Target, the protein POLLENLESS 3-LIKE 2-like isoform X1 from *Macadamia integrifolia*: MTHKVPVGDTPYVKAKNVQLMDKDPERAIPLFWAAINAGDRVDSALKDVAIVMKQQNRAEEAIEAIKSLRSRCSDQAQESLDNILLDLYKVPLFSFLF
Starting binder, an antibody Fv with a heavy chain (HC) and a light chain (LC): VH: QVQLQQSGAELVKPGASVKLSCKASGYTFTSLYMYWVKQRPGQGLEWIGEIDPEGGTTNFNEKFKSKATLTVDKSSSTAYMQLSSLTSEDSAVYYCTRAIFFDYWGQGTLVTVSA VL: DIQMTQSPASLSVSVGETVTITCRASENIFYNYAWYQQKQGKSPQLLVYALGILHDGVPSRFSGSGSGTQYSLKINSLQSEDFGSYYCQHAGKGGTTFGGGTKLEIK

Here is the predicted structure of the unmutated complex.
């Protein structure tokens, strides 16, 4: 079950179908935004759109999406989003140690 | 099927307060922020503030911080805006709307402040 | 603290013409923008949001574009039902800001 698109025909499911079945991340991004704006699995949709934006070399957009909406997500999702933010910022951990 | 139903028109005197309501249906009320927008006759749109229905956290346009108070009643899926110390500058149509990009709007409530 | 400067303030055009309305943001707003149409006496209606996504039911003659600080709404082949007021919006950090509006009148 780990790679299957969720069951249903909601905006989030539509976005996941385009992302995973059609393998079309550029079309999936606006559909994830539609899911977010509909309140449909916002935690998951925000994580997914940020990851896809990163994969499409749109890191600044992913950062702004997370910063704008992180507080609207569960505490558990916020931890995941913070990890994505750290990755997007490319914090040079080595530099901090020296 | 999403609907935001606003309370009826208000005719009030300067210095009074008024409480406007916005009843939501057709979606999970706590899943999206509610927003309030002011429009004076013949003028543009002006954001007043927002409220997270889950926890009641608010954020306001600085212009309205001392004018507007936002609350919600989760059990009735209703958002409220109280406007205090009314003046003629507060005469406007007030809208409630939802989501980050305002995809559904209430029908508006006309508030007329008249001596 | 984002400022949205919308132009023009009014525009008189004929049916069939192509119209462009612009908003300039005081800083880069990325995908955090939308466009609304308001007909006389009605509530505003969402047209375009985030990176040029057409809201459900909006005709394809409407399109949004932009980058950096410059954003546009384009209406191809204007129809008589398109007259009214148009507003841009920044929706993001620190709240929401609308442009001053554009009144689109039929010539």
């Amino acid at each position: 079950m780990t790679h299957k698109v969720p069951v249903g025909d909601t905006p989030y499911v539509k976005a996941k179908n385009v992302q995973l079945m059609d393998k079309d991340p550029e079309r999936a991004i606006p559909l994830f935004w539609a899911a977010i704006n509909a309140g449909d699995r916002v935690d998951s949709a925000l994580k997914d759109v940020a990851i896809v934006m990163k994969q499409q070399n749109r890191a600044e957009e992913a950062i702004e999406a997370i910063k704008s909406l992180r507080s609207r997500c569960s505490d558990q999702a916020q931890e995941s989003l913070d990890n994505i933010l750290l990755d997007l910022y490319k914090v040079p951990l080595f530099s901090f140690l020296f | 099927q999403v609907q935001l139903q606003q309370s009826g028109a208000e005719l009030v005197k300067p210095g009074a307060s008024v409480k406007l309501s916005c009843k939501a249906s057709g979606y999970t009320f706590t899943s999206l922020y509610m927003y309030w927008v002011k429009q004076r006759p013949g003028q543009g749109l002006e954001w007043i503030g927002e409220i997270d229905p889950e926890g009641g956290t608010t954020n306001f346009n600085e212009k309205f911080k001392s004018k507007a108070t936002l609350t919600v009643d989760k059990s009735s899926s209703t958002a409220y805006m109280q406007l205090s110390s009314l003046t003629s500058e507060d005469s406007a149509v007030y809208y409630c709307t939802r989501a980050i990009f305002f995809d559904y709007w209430g029908q508006g409530t006309l508030v007329t402040v008249s001596a | 603290d984002i400022q949205m400067t919308q132009s023009p303030a009014s525009l008189s055009v004929s049916v069939g013409e192509t119209v462009t309305i612009t908003c300039r943001a005081s800083e880069n707003i990325f995908y955090n923008y939308a466009w609304y149409q308001q007909k006389q006496g009605k509530s505003p209606q969402l047209l375009v949001y985030a990176l040029g996504i057409l809201h459900d039911g909006v005709p394809s003659r409407f399109s949004g574009s932009g980058s950096g600080t410059q954003y546009s709404l384009k209406i191809n082949s204007l129809q008589s039902e398109d007259f009214g007021s148009y507003y841009c919006q920044h929706a993001g950090k620190g709240g929401t800001t609308f442009g001053g509006g554009t009144k689109l009148e039929i010539k």

Residues were numbered sequentially along each chain shown. All structures and effects here were computed: a structure prediction model's interface score, not a laboratory assay, decided whether a mutant counted as better or worse.

The site was a helical surface of the target. In the starting model, HC Leu32 lay against target Ala38 and Gly39, while HC Tyr33 and Tyr35 met target Arg72. In CDR-H3, Ala99, Ile100 and Phe101 gathered around target Asn37, and Phe101 also reached target Trp33. On the light chain, Phe30 and Tyr31 covered a patch that mixed acidic Glu60, Glu61 and Glu64 with nonpolar Trp33 and Ala65. The starting design was the first template.

## Mutant 1: HC Asp103Trp

This substitution sat in CDR-H3, where Asp103 made only slight contact with target Asn37. Computed binding went down sharply, and the model no longer gave a trustworthy pose. So faint a contact cannot explain so large a drop; the aspartate's charge may have mattered within the antibody itself. The template stayed as it was.

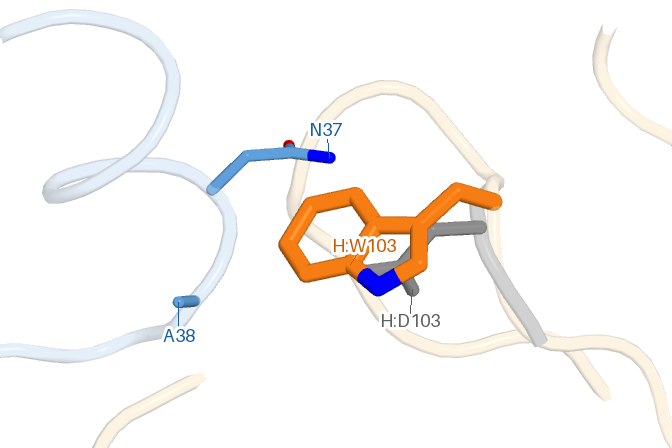
HC Asp103Trp laid onto the earlier pose, with the old side chain gray, the new one orange, and target Asn37 and Ala38 blue. Each close-up shows one of several predicted models, with close polar atoms joined by dashes; the text counts only contacts that most of the models share.

## Mutant 2: HC Phe101Leu + LC Tyr31His

Phe101 lay against target Trp33 and Asn37, and its backbone hydrogen-bonded to Asn37. LC Tyr31, in CDR-L1, touched target Trp33, Glu61 and Ala65. The mutant scored far below the template, with no reliable pose. Both substitutions gave up a large aromatic ring next to Trp33, a plausible reason, though the pair could not be separated.

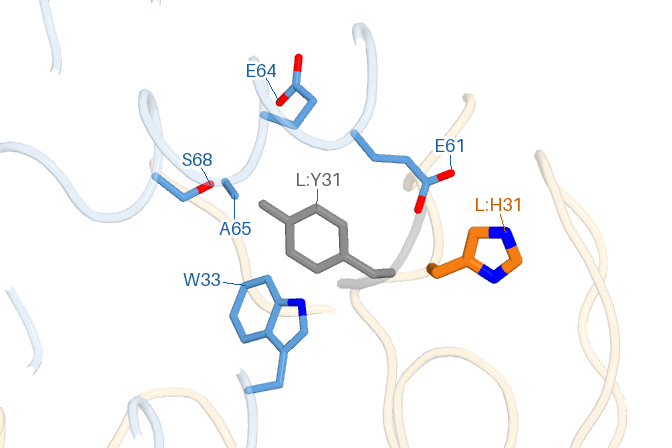
LC Tyr31His laid onto the earlier pose, with target Trp33, Glu61, Glu64, Ala65 and Ser68.

## Mutant 3: LC Tyr49Val

Tyr49 is a framework residue, and it only brushed target Ala34. Predicted affinity was much lower, and the placement of the binder became uncertain. Valine is smaller and lacks the aromatic ring, which may have left a gap, but the slight original contact did not account for the size of the effect.

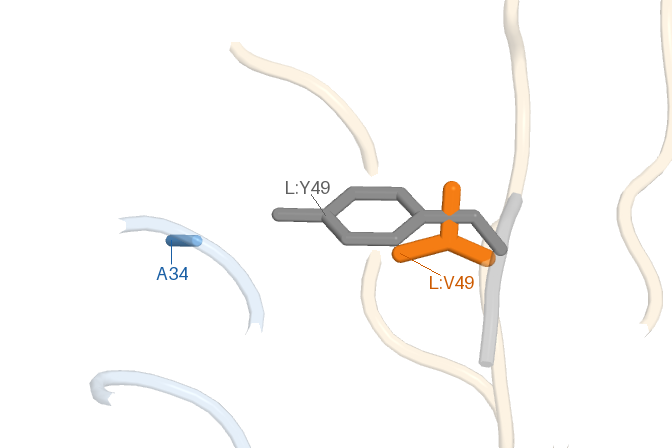
LC Tyr49Val laid onto the earlier pose, with target Ala34.

## Mutant 4: HC Asp103Ile + LC Tyr49Thr

Both positions returned with new side chains, replacing the same light contacts with target Asn37 and Ala34. By the score, this mutant was far inferior to the template, again without a dependable pose. Isoleucine removed the aspartate's charge and threonine removed the tyrosine's ring, but their shares in the result stayed unknown.

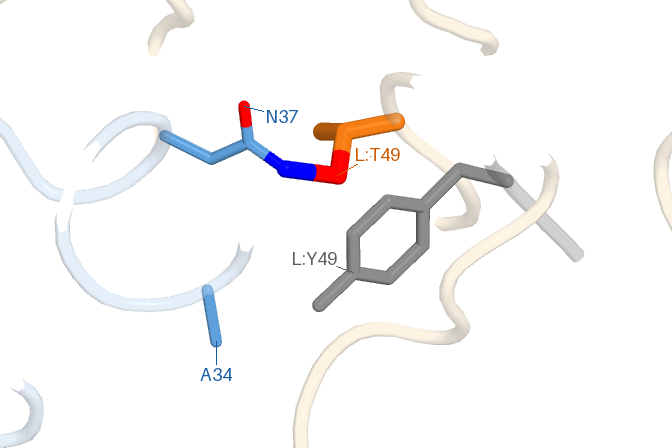
LC Tyr49Thr, with target Ala34 and Asn37.

## Mutant 5: HC Phe101Asn

Here Phe101, with its contacts to target Trp33 and Asn37, was changed alone. Predicted binding was greatly reduced, and no pose could be trusted. Since nothing else differed, the drop belonged to this substitution: a small polar side chain probably could not replace the phenylalanine ring beside Trp33.

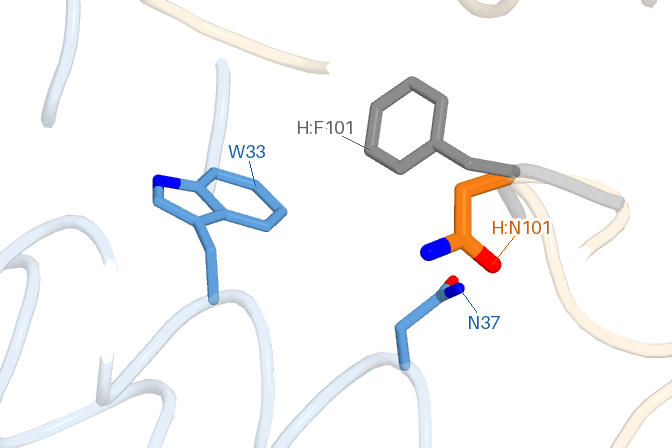
HC Phe101Asn laid onto the earlier pose, with target Trp33 and Asn37.

## Mutant 6: HC Thr57Lys + LC Lys93Ala

HC Thr57, in CDR-H2, had no steady contact with the target. LC Lys93, in CDR-L3, lightly touched target Lys67. The mutant scored above the template. The Lys57 side chain now hydrogen-bonded to the backbone of target Ser71, and Ala93 lightly touched Lys67, Ser68 and Ser71. Removing one of two neighboring positive charges may also have helped, though neither substitution was tested alone. Both were carried into the new template.

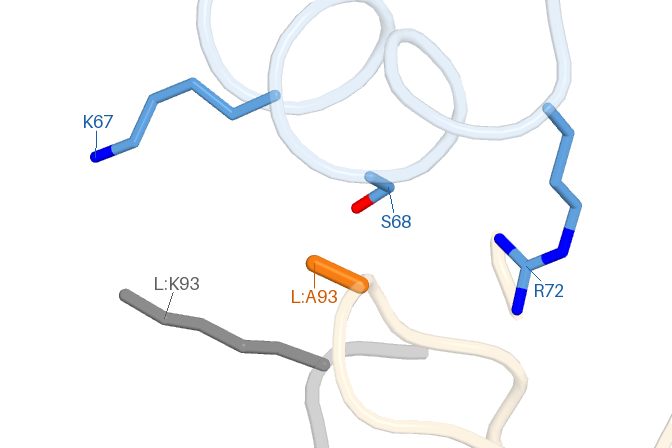
LC Lys93Ala, with target Lys67, Ser68 and Arg72.

## Mutant 7: HC Asp103Tyr + LC Asn32Asp + LC Gly92Tyr

Asp103 still grazed target Asn37, and LC Asn32 grazed Glu64 and Ser68. The backbone of LC Gly92 hydrogen-bonded to target Arg72. Computed binding fell steeply, and the pose was no longer reliable. Tyrosine is far bulkier than glycine and may have crowded that spot, but three simultaneous changes left the cause open.

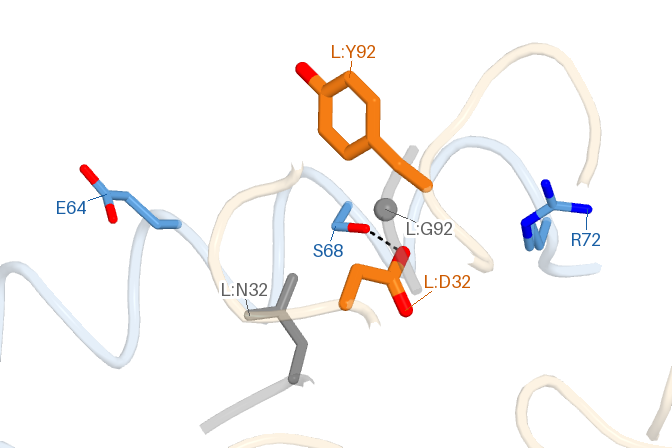
LC Asn32Asp and LC Gly92Tyr, with target Glu64, Ser68 and Arg72.

## Mutant 8: HC Leu32His + LC His55Glu + LC Ala93Lys

HC Leu32 lay against target Ala38 and Gly39, LC His55 had no steady contact, and Ala93 made the light contacts gained earlier. This mutant was inferior by the score, though its pose held. The His32 side chain hydrogen-bonded to the backbone of Asn37, Ala38 and Gly39, yet HC Ala99 lost its contact with Asn37. Lys93 put a positive charge back near Lys67, a possible cost. The template was kept.

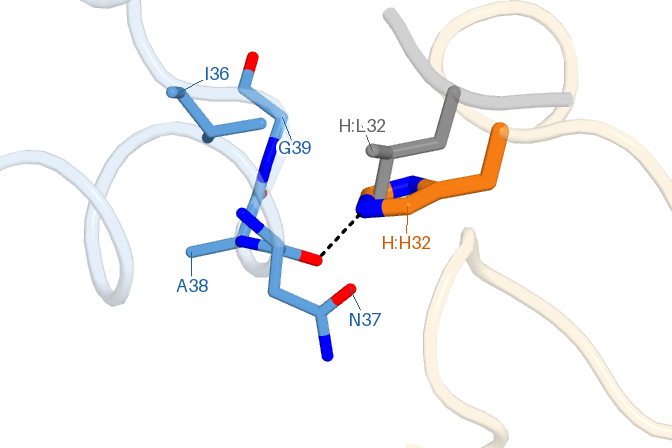
HC Leu32His, with target Ile36, Asn37, Ala38 and Gly39.

## Mutant 9: HC Ser31Tyr + HC Ala99Tyr + LC Tyr31His

In the template, HC Ser31 touched target Gly39, Ala99 touched Asn37, and LC Tyr31 touched Trp33. Predicted affinity was far lower, with no believable pose. Two small heavy-chain residues had become large ones, so crowding was a reasonable suspicion, but no single substitution could be blamed.

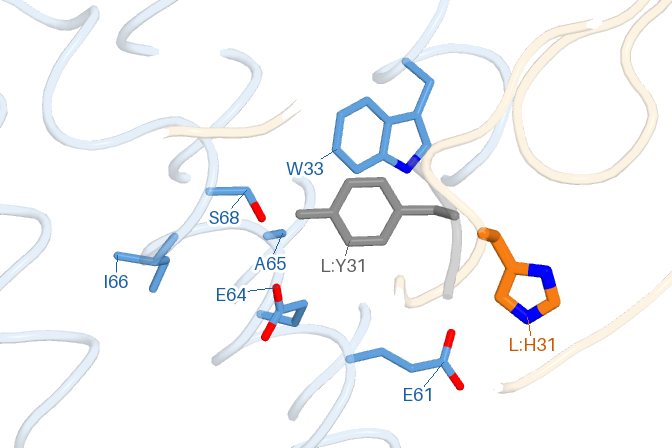
LC Tyr31His laid onto the earlier pose, with target Trp33, Glu61, Glu64, Ala65, Ile66 and Ser68.

## Mutant 10: HC Ser31Tyr + HC Asp103Tyr + LC Asn32Gln

Ser31 rested on target Gly39, Asp103 lightly touched Asn37, and LC Asn32 lightly touched Glu64 and Ser68. The mutant scored far below the template, and its pose could not be trusted. Without a pose there were no new contacts to read, and the three effects remained tangled.

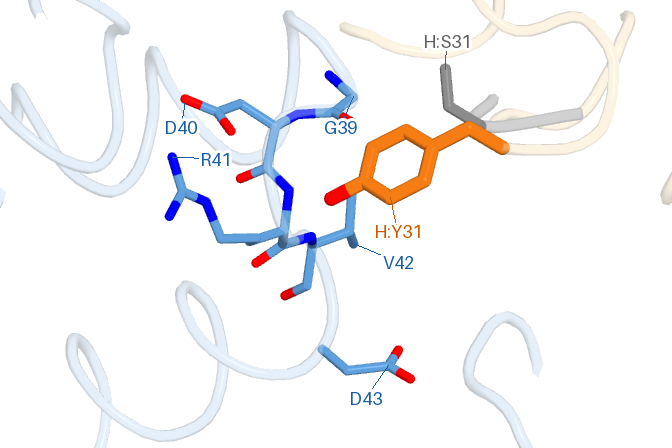
HC Ser31Tyr laid onto the earlier pose, with target Gly39, Asp40, Arg41, Val42 and Asp43.

## Mutant 11: HC Tyr33Gln + HC Arg98Leu + LC Phe30Tyr

HC Tyr33 lay on target Arg72, Arg98 lightly touched Asn37, and LC Phe30 covered Glu60, Glu61 and Glu64. Predicted binding was greatly reduced. Gln33 still met Arg72, but Leu98 had no steady contact, Tyr30 no longer reached Glu60, and HC Leu32 came away from Ala38. These modest losses did not fully explain so large a drop.

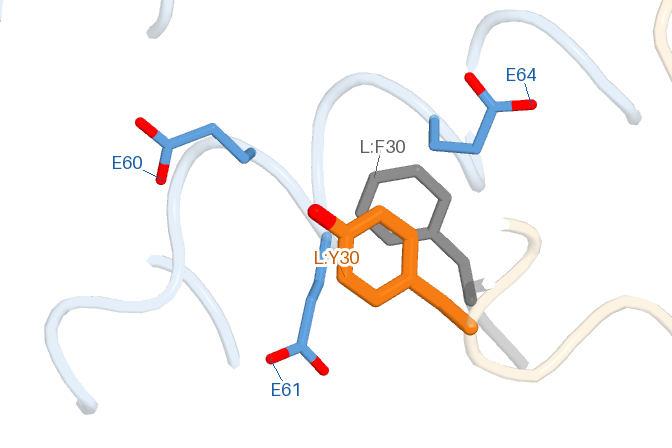
LC Phe30Tyr, with target Glu60, Glu61 and Glu64.

## Mutant 12: HC Tyr33Phe + HC Ala99Gly + HC Asp103Gln

The old residues touched target Arg72 (Tyr33) and Asn37 (Ala99, and faintly Asp103). Computed binding again went down sharply. Phe33 met Arg72 and Cys73, HC Tyr35 lay on Arg72, and LC Thr96 hydrogen-bonded to Arg72. Against that, Gly99 only grazed Asn37, Gln103 made slight contact with Asn37 and Ala38, HC Leu32 lost Ala38, and LC Phe30 lost Glu60. Glycine's missing side chain probably weakened the Asn37 contact, one possible contributor among three changes.

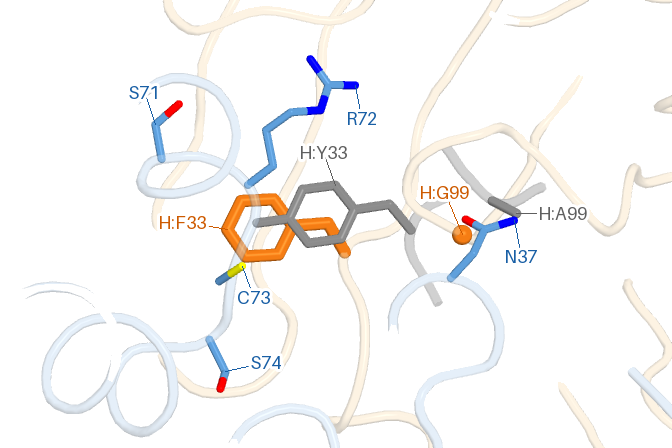
HC Tyr33Phe and HC Ala99Gly, with target Asn37, Ser71, Arg72, Cys73 and Ser74.

## Mutant 13: LC Asn32Leu

Asn32, in CDR-L1, made only light contact with target Glu64 and Ser68. The single substitution was superior by the score. Leu32 lay firmly against Trp33 and Glu64, and the LC Tyr31 side chain hydrogen-bonded to the backbone of Glu61. Some contacts were lost: LC Phe30 with Glu61, Tyr49 with Ala34, and Ala50 with Trp33. A nonpolar leucine likely suited Trp33 better than a polar asparagine. Leu32 joined the template.

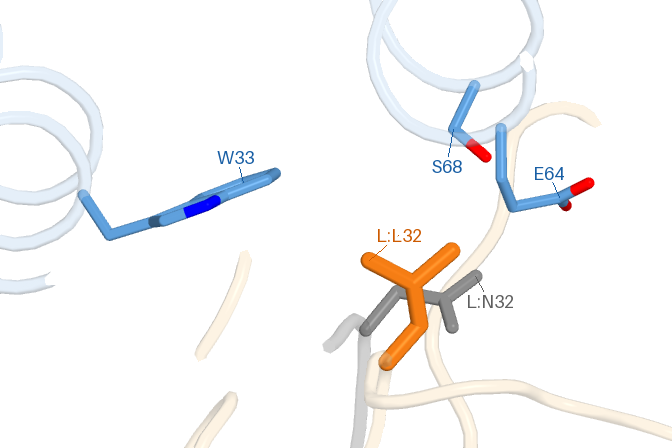
LC Asn32Leu, with target Trp33, Glu64 and Ser68.

## Mutant 14: HC Tyr33Trp + LC Tyr31Glu + LC Ala91Val

HC Tyr33 lay on target Arg72. LC Tyr31 touched Trp33, Met53 and Glu61, and its side chain hydrogen-bonded to the backbone of Glu61 and Ala65. LC Ala91 had no steady contact. Predicted binding was improved. Trp33 still covered Arg72, and its side chain now hydrogen-bonded to that residue's backbone. LC Glu31 kept Trp33 and Glu61 despite its like charge near Glu61, and Val91 lightly touched Ser68, Leu69 and Arg72. The larger aromatic at HC 33 may have outweighed the lost hydrogen bond from HC Tyr35 to Arg72, but the three substitutions were not separated. All three entered the template.

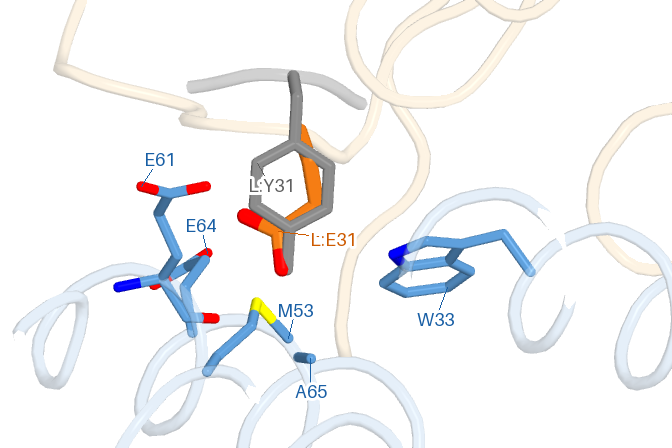
LC Tyr31Glu, with target Trp33, Met53, Glu61, Glu64 and Ala65.

## Mutant 15: LC Phe30Arg

Phe30 covered target Glu60, Glu61 and Glu64. Predicted binding was essentially unchanged. Arg30 touched the same three glutamates, while LC Leu32 lost its contact with Trp33. A favorable positive charge may have been offset by that loss. The template kept Phe30.

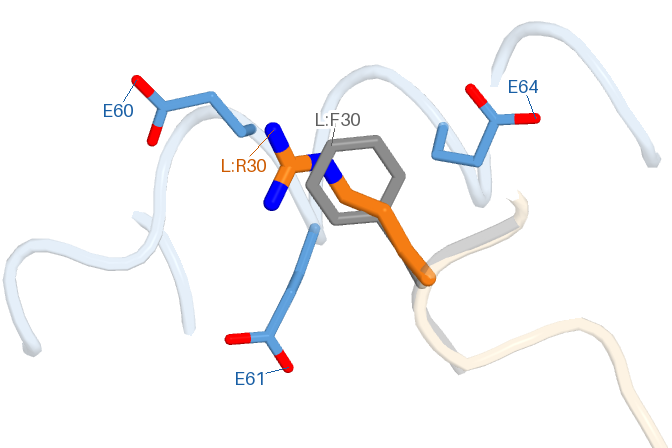
LC Phe30Arg, with target Glu60, Glu61 and Glu64.

## Mutant 16: HC Trp33Asp + LC Gly92Ser + LC Ala93Thr

HC Trp33 covered target Arg72 and hydrogen-bonded to its backbone, as did the backbone of LC Gly92 to Arg72. Ala93 made light contacts with Lys67, Ser68, Ser71 and Arg72. The mutant scored far below the template. Asp33 formed a salt bridge with Arg72, Thr93 lay on Ser68, and LC Leu51 reached Trp33. But Ser92 only grazed Ser68, and contacts from HC Lys57 to Ser71, LC Glu31 to Trp33 and LC Leu32 to Glu64 were gone. The new charge pair apparently did not make up for the combined losses.

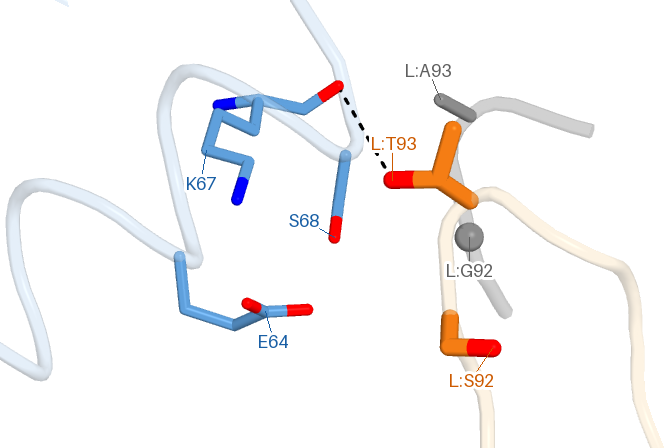
LC Ala93Thr and LC Gly92Ser, with target Glu64, Lys67 and Ser68.

## Mutant 17: LC Phe30Pro + LC Leu32Ile + LC Tyr49Leu

Phe30 covered the three glutamates, Leu32 touched target Trp33, Glu64, Ala65 and Ser68, and Tyr49 touched Ala34. Predicted affinity was far lower. Pro30 only grazed Glu64, Ile32 met Trp33, Ser68 and Leu69, Leu49 shifted to Asn37, and LC Glu31 lost Trp33. Proline's smaller side chain probably covered less of the acidic patch, though all three changes may have contributed.

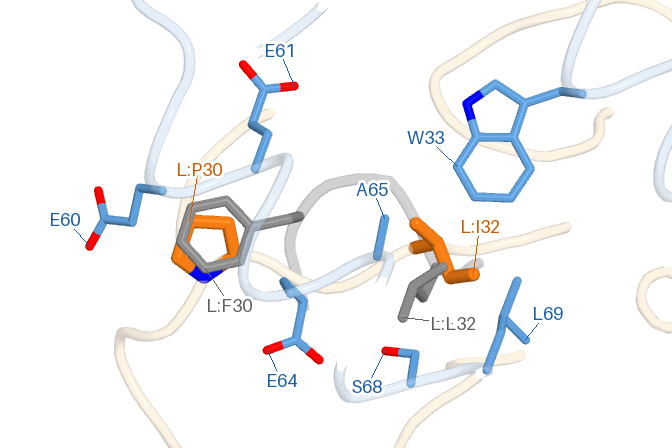
LC Leu32Ile and LC Phe30Pro, with target Trp33, Glu60, Glu61, Glu64, Ala65, Ser68 and Leu69.

## The final design

The template from mutant 14 remained the best, with predicted binding far above the starting design. It carried HC Tyr33Trp and Thr57Lys, and LC Tyr31Glu, Asn32Leu, Ala91Val and Lys93Ala.

Final binder: VH: QVQLQQSGAELVKPGASVKLSCKASGYTFTSLWMYWVKQRPGQGLEWIGEIDPEGGKTNFNEKFKSKATLTVDKSSSTAYMQLSSLTSEDSAVYYCTRAIFFDYWGQGTLVTVSA VL: DIQMTQSPASLSVSVGETVTITCRASENIFELYAWYQQKQGKSPQLLVYALGILHDGVPSRFSGSGSGTQYSLKINSLQSEDFGSYYCQHVGAGGTTFGGGTKLEIK

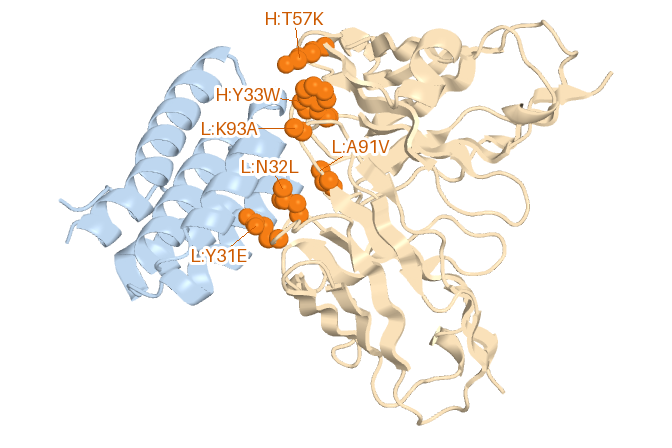
The whole final complex, with the target pale blue, the binder pale orange, and side chains that differ from the start as orange spheres.

## What this target wants from a binder

The predictions favored an aromatic anchor at HC 101, beside target Trp33 and Asn37; asparagine there was costly on its own. They also favored a nonpolar side chain at LC 32: leucine helped alone, whereas the polar replacements and isoleucine appeared only in mixed sets that scored far worse. Tyr49 on the light chain was best left in place, since valine alone was harmful. HC Asp103 also looked worth keeping: tryptophan alone was costly, and every other replacement came in a set that scored far worse.

Around target Arg72, tryptophan at HC 33 and an unchanged LC Gly92 belonged to the best design, and HC Glu50 formed a salt bridge with Arg72 there. Lysine at HC 57, reaching the backbone of Ser71, and a small uncharged residue at LC 93, near Lys67, were favored as a pair. Evidence for glutamate at LC 31 was similarly shared. At LC 30, phenylalanine and arginine were about equal.

The predictions advised against bulk at HC 31 and 99 and a positive charge at LC 93, though each was tested only alongside other changes. Whether any of these designs truly binds remains unknown.